The surface covered by this nanobody had two parts: a helical stretch bearing a tryptophan, and a neighbouring loop rich in acidic residues. Both belonged to the target, a bacterial ASCH domain-containing protein.

Target sequence: MKVLSIRQPYAWLIAIGCKTIENRTWNRKFRGRFLIHASQAKPEKLDGWQESAMKKYCQEHGIFIPDFKDLPTSAIIGSVELDDIQYQEAYPDAFAEDFQYHWFLKNAKLFDEPIRNVKGKLFLWDYEYNEAEM

Starting nanobody: QLQLVESGGGLVQPGGSLRLSCAASGFNFSIWNMAWVRQPHGKGLEYIAIIFADSSFIYYSDSVKGRFTISRDNAKNTLYLQMNSLKPEDTAMYYCARLGRSDGKLYAYKGQGTQVTVSS

This is the structural model for those sequences.
């Protein structure tokens, strides 16, 4: 199953459905569901616009906002559907970056239990995912 | 060539009003988030108002909230700032700015600015 490594807190924000755009400098033909891998990197701070968008979304959906240092890293935390990829100069979303391939995401799912101790890889990579083990 | 040209500044008495305009050219204005930024003489920049490309989100700093209104006309490639109940503290150079994010960091391209002076 395809996997994308994403730095926290963005991996969590995708998994809860708040962040619906992932930014990459590269494109792929793949479409469909992929696993969200939280990279080993230390969680980033959000800027004011990203934080405002997160707080609004979480309040509207009754989602508790954890301390970002407690978010899982080096782990598969959920899945999401890749609907389309478009190169755009700009897009009016708090998480969109300029002059990027925007990966439009839908139907996010946060797992009840993360798959821990998984090393990330560059780009879109393959992981042996067995639904019976989940 | 990317250009942002502000107009509508001037001298006004306290309690007065001004309407600033920003003419944009050389880029697709309709997809870019925009801001008004001001700089009082000898001081740092202040982001006072922000508007998303589709006007779905608007932000005001506490210093101007309730007195200033940001708007945009994507068909005319123009950004506006209606300034009411002006105070001497609003005296500054006002810049129209195109907002972006690159490598996780916000940045702005500013125009040349228009001076607003609030004095009796």
């Amino acid at each position: 199953m395809k996997v994308l490594s994403i730095r926290q807190p963005y991996a969590w924000l995708i998994a809860i459905g708040c962040k619906t755009i992932e930014n990459r400098t590269w494109n792929r033909k793949f479409r469909g569901r992929f696993l969200i891998h939280a990279s080993q990197a230390k969680p980033e701070k959000l800027d004011g616009w990203q934080e405002s968008a997160m707080k609004k979304y979480c309040q509207e959906h009754g989602i508790f906002i954890p301390d970002f240092k407690d978010l899982p890293t080096s782990a598969i935390i959920g899945s999401v559907e890749l609907d389309d990829i478009q190169y755009q100069e700009a897009y009016p979303d708090a998480f969109a970056e300029d002059f990027q391939y925007h990966w439009f995401l839908k139907n996010a799912k946060l797992f009840d239990e993360p798959i821990r101790n998984v090393k990330g890889k560059l780009f879109l990579w393959d992981y042996e995912y067995n639904e019976a083990e989940m | 060539q990317l250009q942002l040209v502000e107009s509508g500044g001037g001298l006004v008495q306290p309690g007065g009003s001004l309407r600033l305009s920003c003419a944009a050219s050389g880029f697709n204005f309709s997809i870019w988030n925009m801001a008004w930024v001001r700089q009082p003489h000898g001081k740092g920049l202040e982001y006072i108002a922000i508007i998303f490309a589709d006007s779905s989100f608007i932000y005001y700093s506490d210093s101007v909230k309730g007195r200033f209104t940001i708007s945009r006309d994507n068909a005319k490639n123009t950004l506006y700032l209606q300034m009411n109940s002006l105070k001497p503290e609003d005296t500054a150079m006002y810049y129209c700015a195109r907002l972006g994010r690159s490598d996780g960091k916000l940045y702005a391209y500013k125009g040349q600015g228009t001076q607003v002076t609030v004095s009796s």

All structures and outcomes here were computed, not measured in an assay. Each mutant was made from, and compared with, the best design so far, called the template. Mutated residues always belong to the binder, and the residues they touch belong to the target.

The first mutant carried Arg101Thr. The arginine formed a salt bridge with target Asp47, lay against Gln50 and Glu97, and hydrogen-bonded to the Ala94 backbone and, through its own backbone, to Asp98. The predicted effect was negative. No reliable pose emerged, probably because a short, neutral threonine could not span both parts of the site.

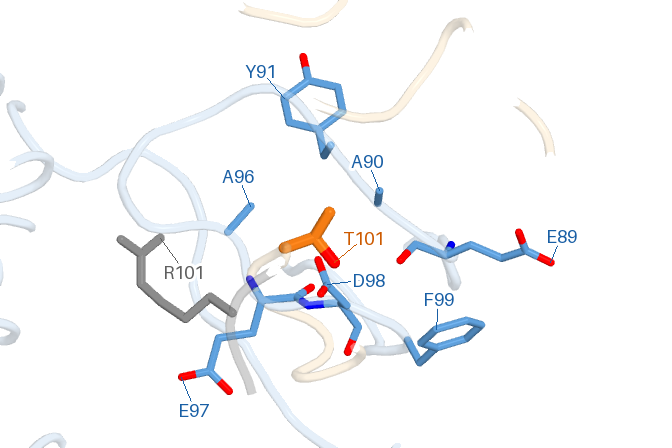
Arg101Thr overlaid on the template pose near target Glu97 and Asp98, with the old side chain gray, the new one orange and target residues blue. Only one of the repeated predictions is pictured each time, with dashes for its possible hydrogen bonds; the text follows the consensus of the predictions, so the two can differ.

Ile50Thr/Gly100Ser/Leu106Pro changed two neighbours of target Trp49, Ile50 and Leu106, the latter also touching Asp47, and a glycine that grazed Asp98. This was a poorer predicted binder, with an uncertain placement. Less hydrophobic cover for Trp49 or a loop strained by proline could explain it, but the mutations were not separated.

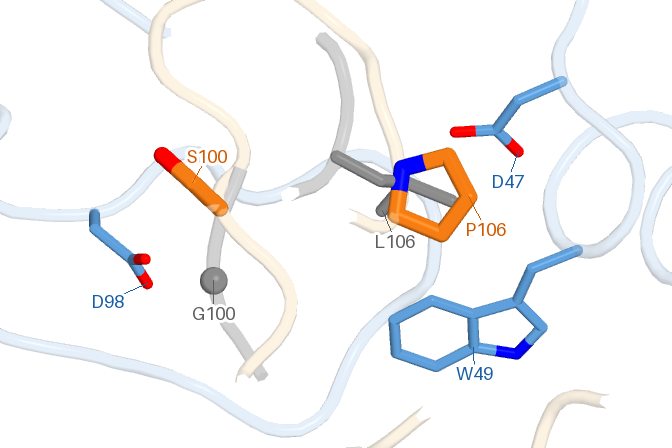
Leu106Pro and Gly100Ser beside target Asp47, Trp49 and Asp98.

Asp103Arg reversed the charge of a residue whose backbone hydrogen-bonded to target Glu97. Predicted binding was essentially unchanged, and the template was kept. Arginine made the same backbone bond, suggesting that the side chain mattered little here.

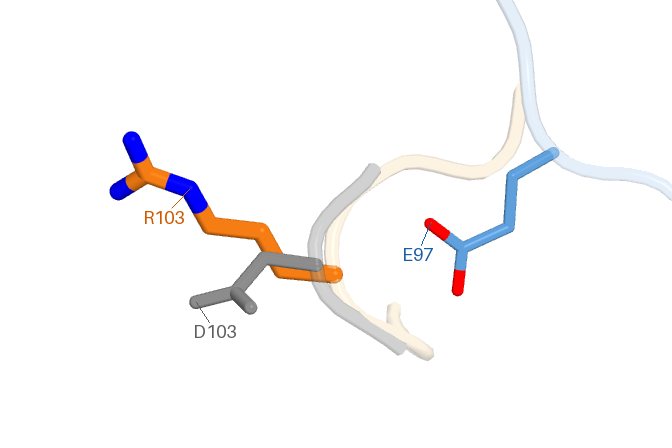
Asp103Arg beside target Glu97.

Phe52Trp enlarged a ring that rested on target Pro92. The mutation was expected to hurt. The complex could not be modelled with confidence, perhaps because the indole was too bulky for the space.

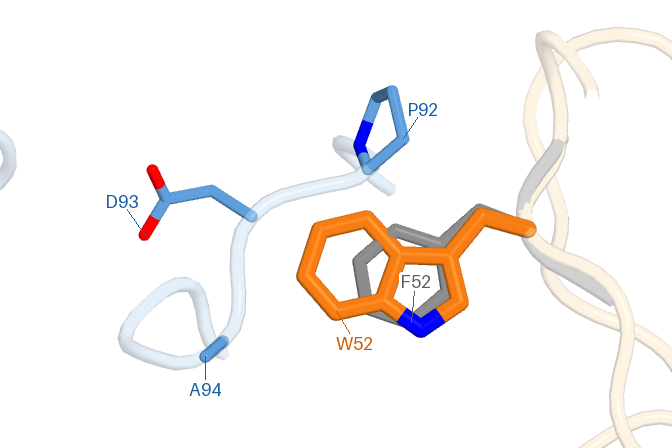
Phe52Trp overlaid on the template pose near target Pro92, Asp93 and Ala94.

Phe52Leu put a smaller, branched side chain in place of that same ring on Pro92. The result was a far better predicted binder, which became the template. Leucine touched both Pro92 and Trp49 of the target. Elsewhere, binder Asn33 gained a hydrogen bond to the backbone of target Tyr91, and binder Tyr59 settled against target Gly48 and Ser52. Leucine thus outranked phenylalanine, which outranked tryptophan, suggesting that less bulk let the surrounding surfaces close together.

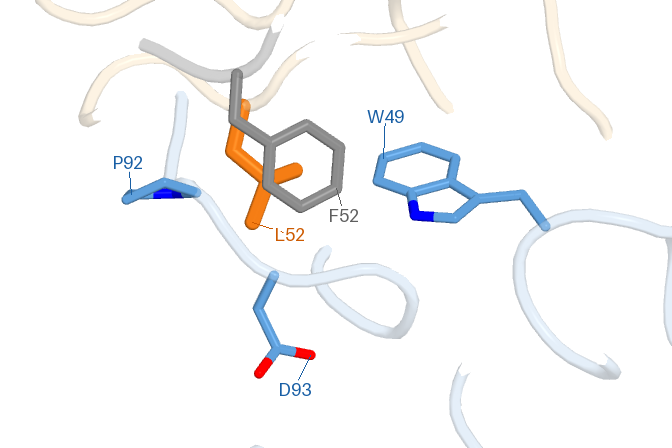
Phe52Leu among target Trp49, Pro92 and Asp93.

Tyr59Pro/Gly100Asn/Tyr107Phe came next. Tyr59 lay along target Gly48, Trp49 and Ser52, while Gly100 brushed Asp98 and Tyr107 both leaned on and hydrogen-bonded to it. The predicted effect was strongly negative, and the pose was unresolved. Proline may have disturbed the binder's strand while removing a broad contact, and phenylalanine lacked the hydroxyl suited to a carboxylate.

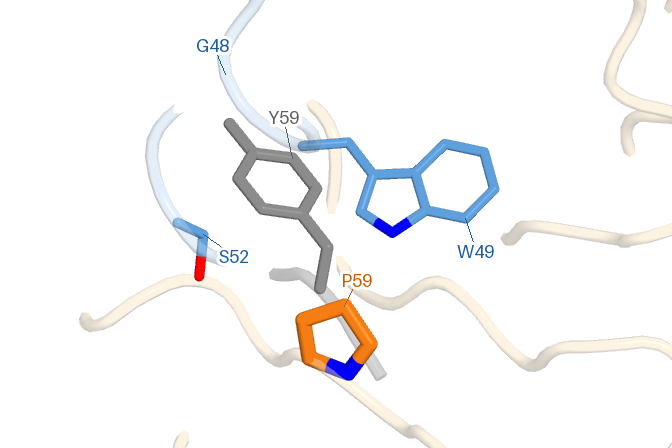
Tyr59Pro beside target Gly48, Trp49 and Ser52.

Asn33Met replaced the amide that touched target Trp49 and bonded to the Tyr91 backbone. It was expected to hurt badly. No dependable pose remained, plausibly because methionine was longer and could not supply that hydrogen bond.

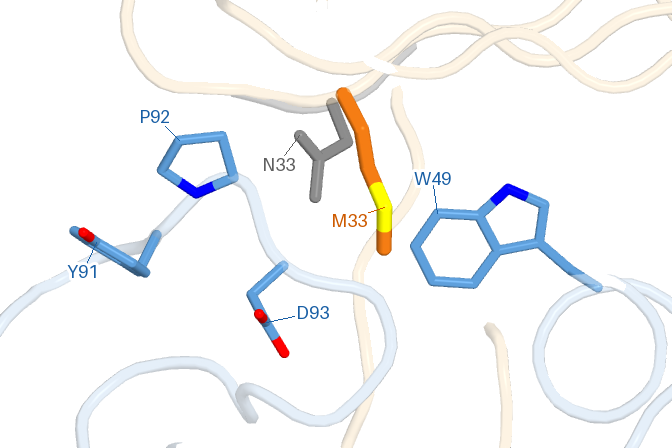
Asn33Met near target Trp49, Tyr91 and Pro92.

Phe57Trp/Gly100Ser/Arg101Ser altered a ring lying on target Trp49 and Ala53, the glycine near Asp98, and the arginine paired with Asp47. This mutant was a far poorer predicted binder, without a settled position on the target. Losing the arginine was a likely contributor, given the threonine result, though the other mutations may have added to the cost.

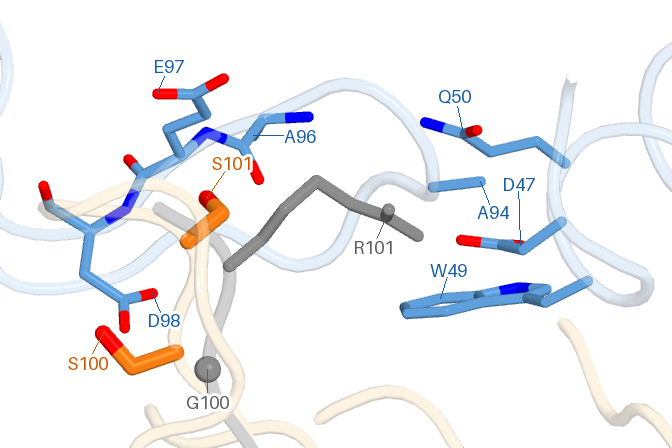
Arg101Ser and Gly100Ser overlaid on the template pose near target Asp47, Glu97 and Asp98.

Arg101Tyr/Gly104Asn/Tyr107Ser changed three residues facing the acidic loop: the arginine that also reached Asp47, a glycine whose backbone bonded to Glu97, and the tyrosine on Asp98. Together they had a large negative predicted effect. The new contacts could not be established, but tyrosine could not form the salt bridge, and serine was probably too short to reach Asp98.

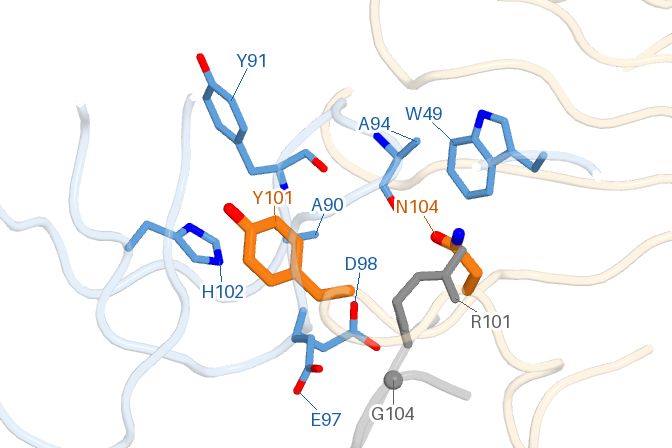
Arg101Tyr and Gly104Asn overlaid on the template pose near target Ala94, Glu97 and Asp98.

In Trp32Phe/Phe57His/Arg101Tyr, the outgoing tryptophan had hydrogen-bonded to target Glu89 and touched Ala90, Asp98 and Phe99. Phe57 had covered Trp49 and Ala53, and Arg101 had paired with Asp47. The combination was expected to hurt greatly and gave no trustworthy complex. It may have weakened the hold on helix and loop at once.

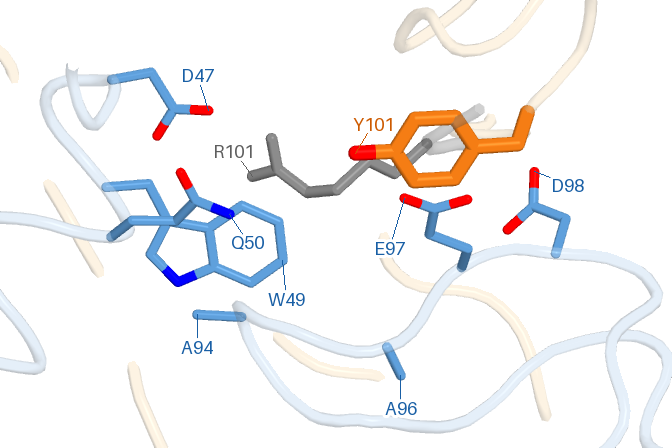
Arg101Tyr overlaid on the template pose near target Asp47, Gln50 and Asp98.

Asn33Leu/Phe57Gln/Tyr59Lys replaced residues around target Trp49 that also reached Tyr91, Ala53 and Ser52, respectively. A much poorer predicted binder resulted, and its placement was uncertain. The mutations turned a hydrogen-bonding position nonpolar and two aromatic positions polar, which probably mismatched the chemistry of this patch.

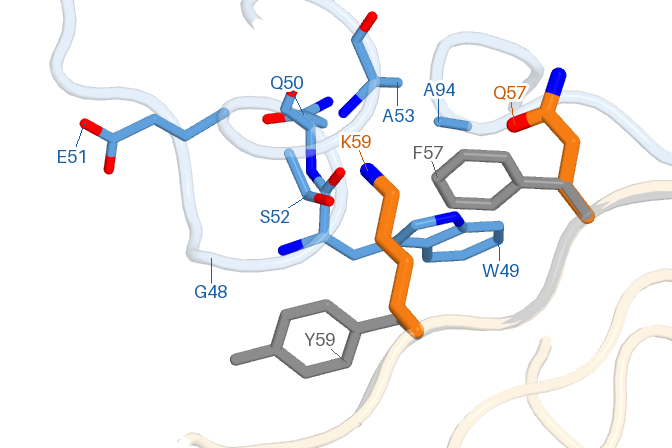
Phe57Gln and Tyr59Lys overlaid on the template pose near target Trp49, Ser52 and Ala53.

Phe57Val changed only the ring on target Trp49 and Ala53. The predicted effect was sharply negative, with no reliable pose. Hydrophobic character alone was apparently insufficient, since valine lacked the reach and flat face that phenylalanine offered the helix.

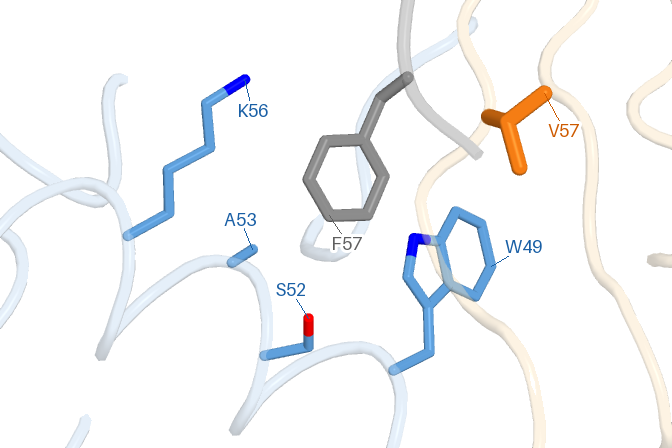
Phe57Val overlaid on the template pose near target Trp49, Ala53 and Lys56.

Ile50Thr/Ser102Arg/Tyr107Ser involved the isoleucine on target Trp49, a serine that skimmed Glu97, and the tyrosine bonded to Asp98. It was a far poorer predicted binder and could not be placed securely. Smaller polar residues at 50 and 107 may have left gaps in the packing, although no single mutation could be blamed.

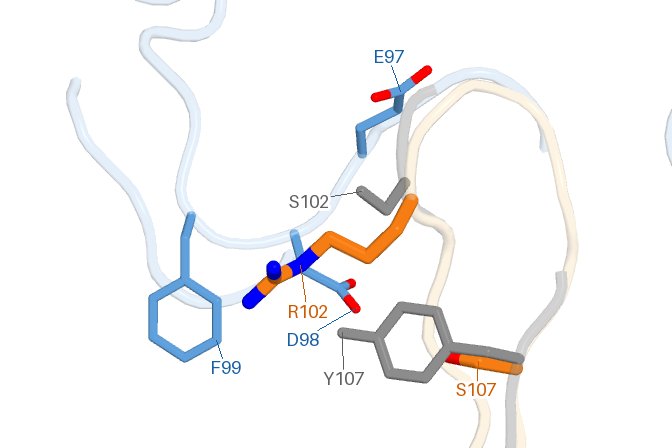
Ser102Arg and Tyr107Ser beside target Glu97, Asp98 and Phe99.

Arg101Asn substituted a neutral amide for the arginine linking target Asp47 to Ala94, Glu97 and Asp98. This was expected to hurt severely, and the interface was left undefined. As with threonine, the ability to hydrogen-bond seemed no substitute for arginine's length and charge.

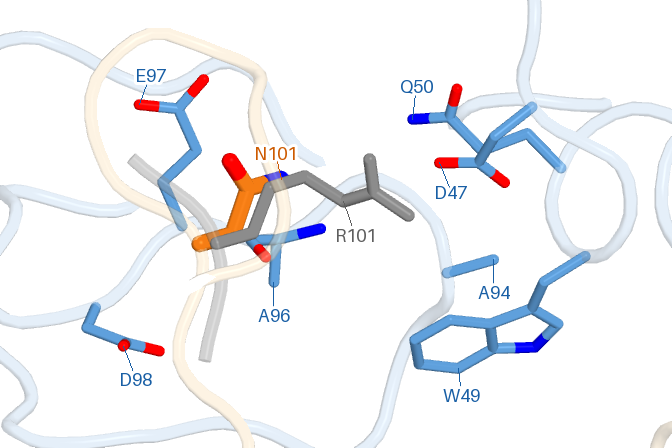
Arg101Asn overlaid on the template pose near target Asp47, Ala94 and Asp98.

Trp32Arg/Ser102Arg/Asp103Gly changed the tryptophan lying across target Glu89, Ala90, Asp98 and Phe99, along with the serine and aspartate beside Glu97. The predicted effect was positive, and this mutant became the template. Arg32 formed salt bridges with Glu89 and Asp98 while still touching Ala90. Arg102 only grazed Glu97 and Phe99, Gly103 kept the backbone bond to Glu97, and binder Arg101 gave up a backbone hydrogen bond to Asp98. The new salt bridges were a plausible source of the gain, but all three mutations made the binder more positive opposite an acidic loop, and none was tried alone.

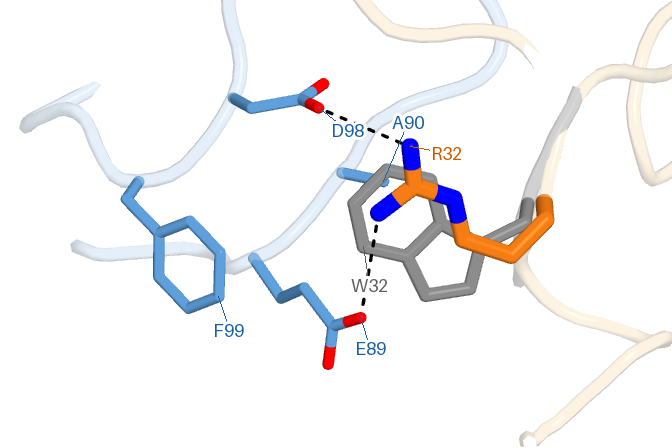
Trp32Arg among target Glu89, Ala90, Asp98 and Phe99.

Ile31Met/Tyr59Ile/Leu99Tyr altered an isoleucine on target Glu89, the tyrosine along Gly48, Trp49 and Ser52, and a leucine at the edge of Trp49. The mutant was a much poorer predicted binder, with no convincing pose. Isoleucine may have covered the helix less well than tyrosine, or the larger residue at binder position 99 may have crowded Trp49.

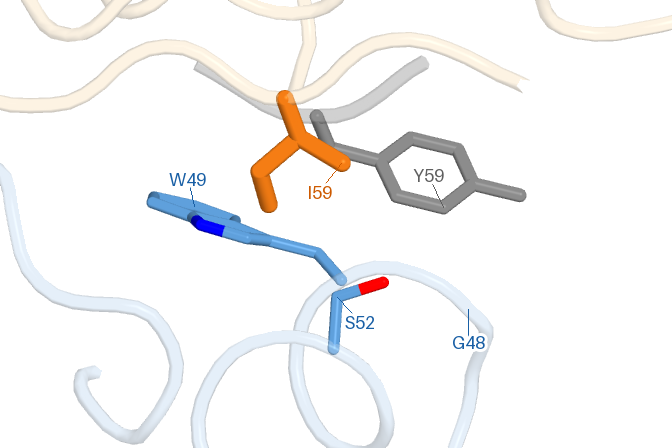
Tyr59Ile beside target Gly48, Trp49 and Ser52.

Arg32Lys exchanged one positive side chain for another where arginine bridged target Glu89 and Asp98 and touched Ala90. The predicted effect was strongly negative. Lysine kept the salt bridges but lost the Ala90 contact, and binder Tyr107 no longer rested against Asp98. Charge alone therefore seemed insufficient, and arginine's broad, flat guanidinium group may also have supported the packing around it.

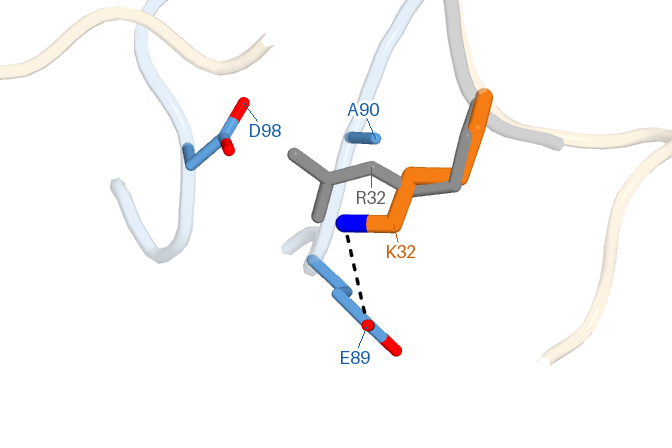
Arg32Lys beside target Glu89, Ala90 and Asp98.

The best design overall carried Trp32Arg/Phe52Leu/Ser102Arg/Asp103Gly and was a far better predicted binder than the start.

Final nanobody: QLQLVESGGGLVQPGGSLRLSCAASGFNFSIRNMAWVRQPHGKGLEYIAIILADSSFIYYSDSVKGRFTISRDNAKNTLYLQMNSLKPEDTAMYYCARLGRRGGKLYAYKGQGTQVTVSS

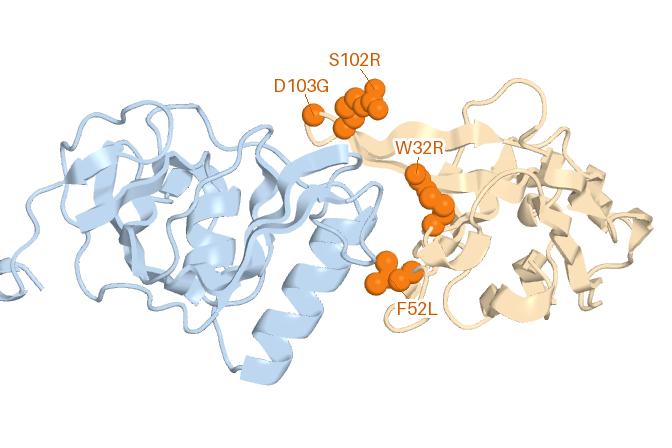
The whole final complex, with the target pale blue, the binder pale orange and the side chains that differ from the start as orange spheres.

The predictions favored a binder that met each part of this site with its own chemistry. Around target Trp49 and Pro92, that meant a compact leucine at binder position 52, phenylalanine at 57, and asparagine at 33 to bond to the Tyr91 backbone. Binder Ile50, Tyr59 and Leu106 completed the cover of Trp49, though they were changed only in combinations. Against the target's acids, the predictions favored arginine at 101 for Asp47 and at 32 for Glu89 and Asp98, accompanied by Tyr107 on Asp98 and backbone bonds from 103 and 104 to Glu97. Position 103 tolerated very different side chains. The changes to avoid, by these predictions, were a bulky ring at 52, a short side chain at 57, a nonpolar one at 33, lysine at 32, and a neutral replacement for Arg101.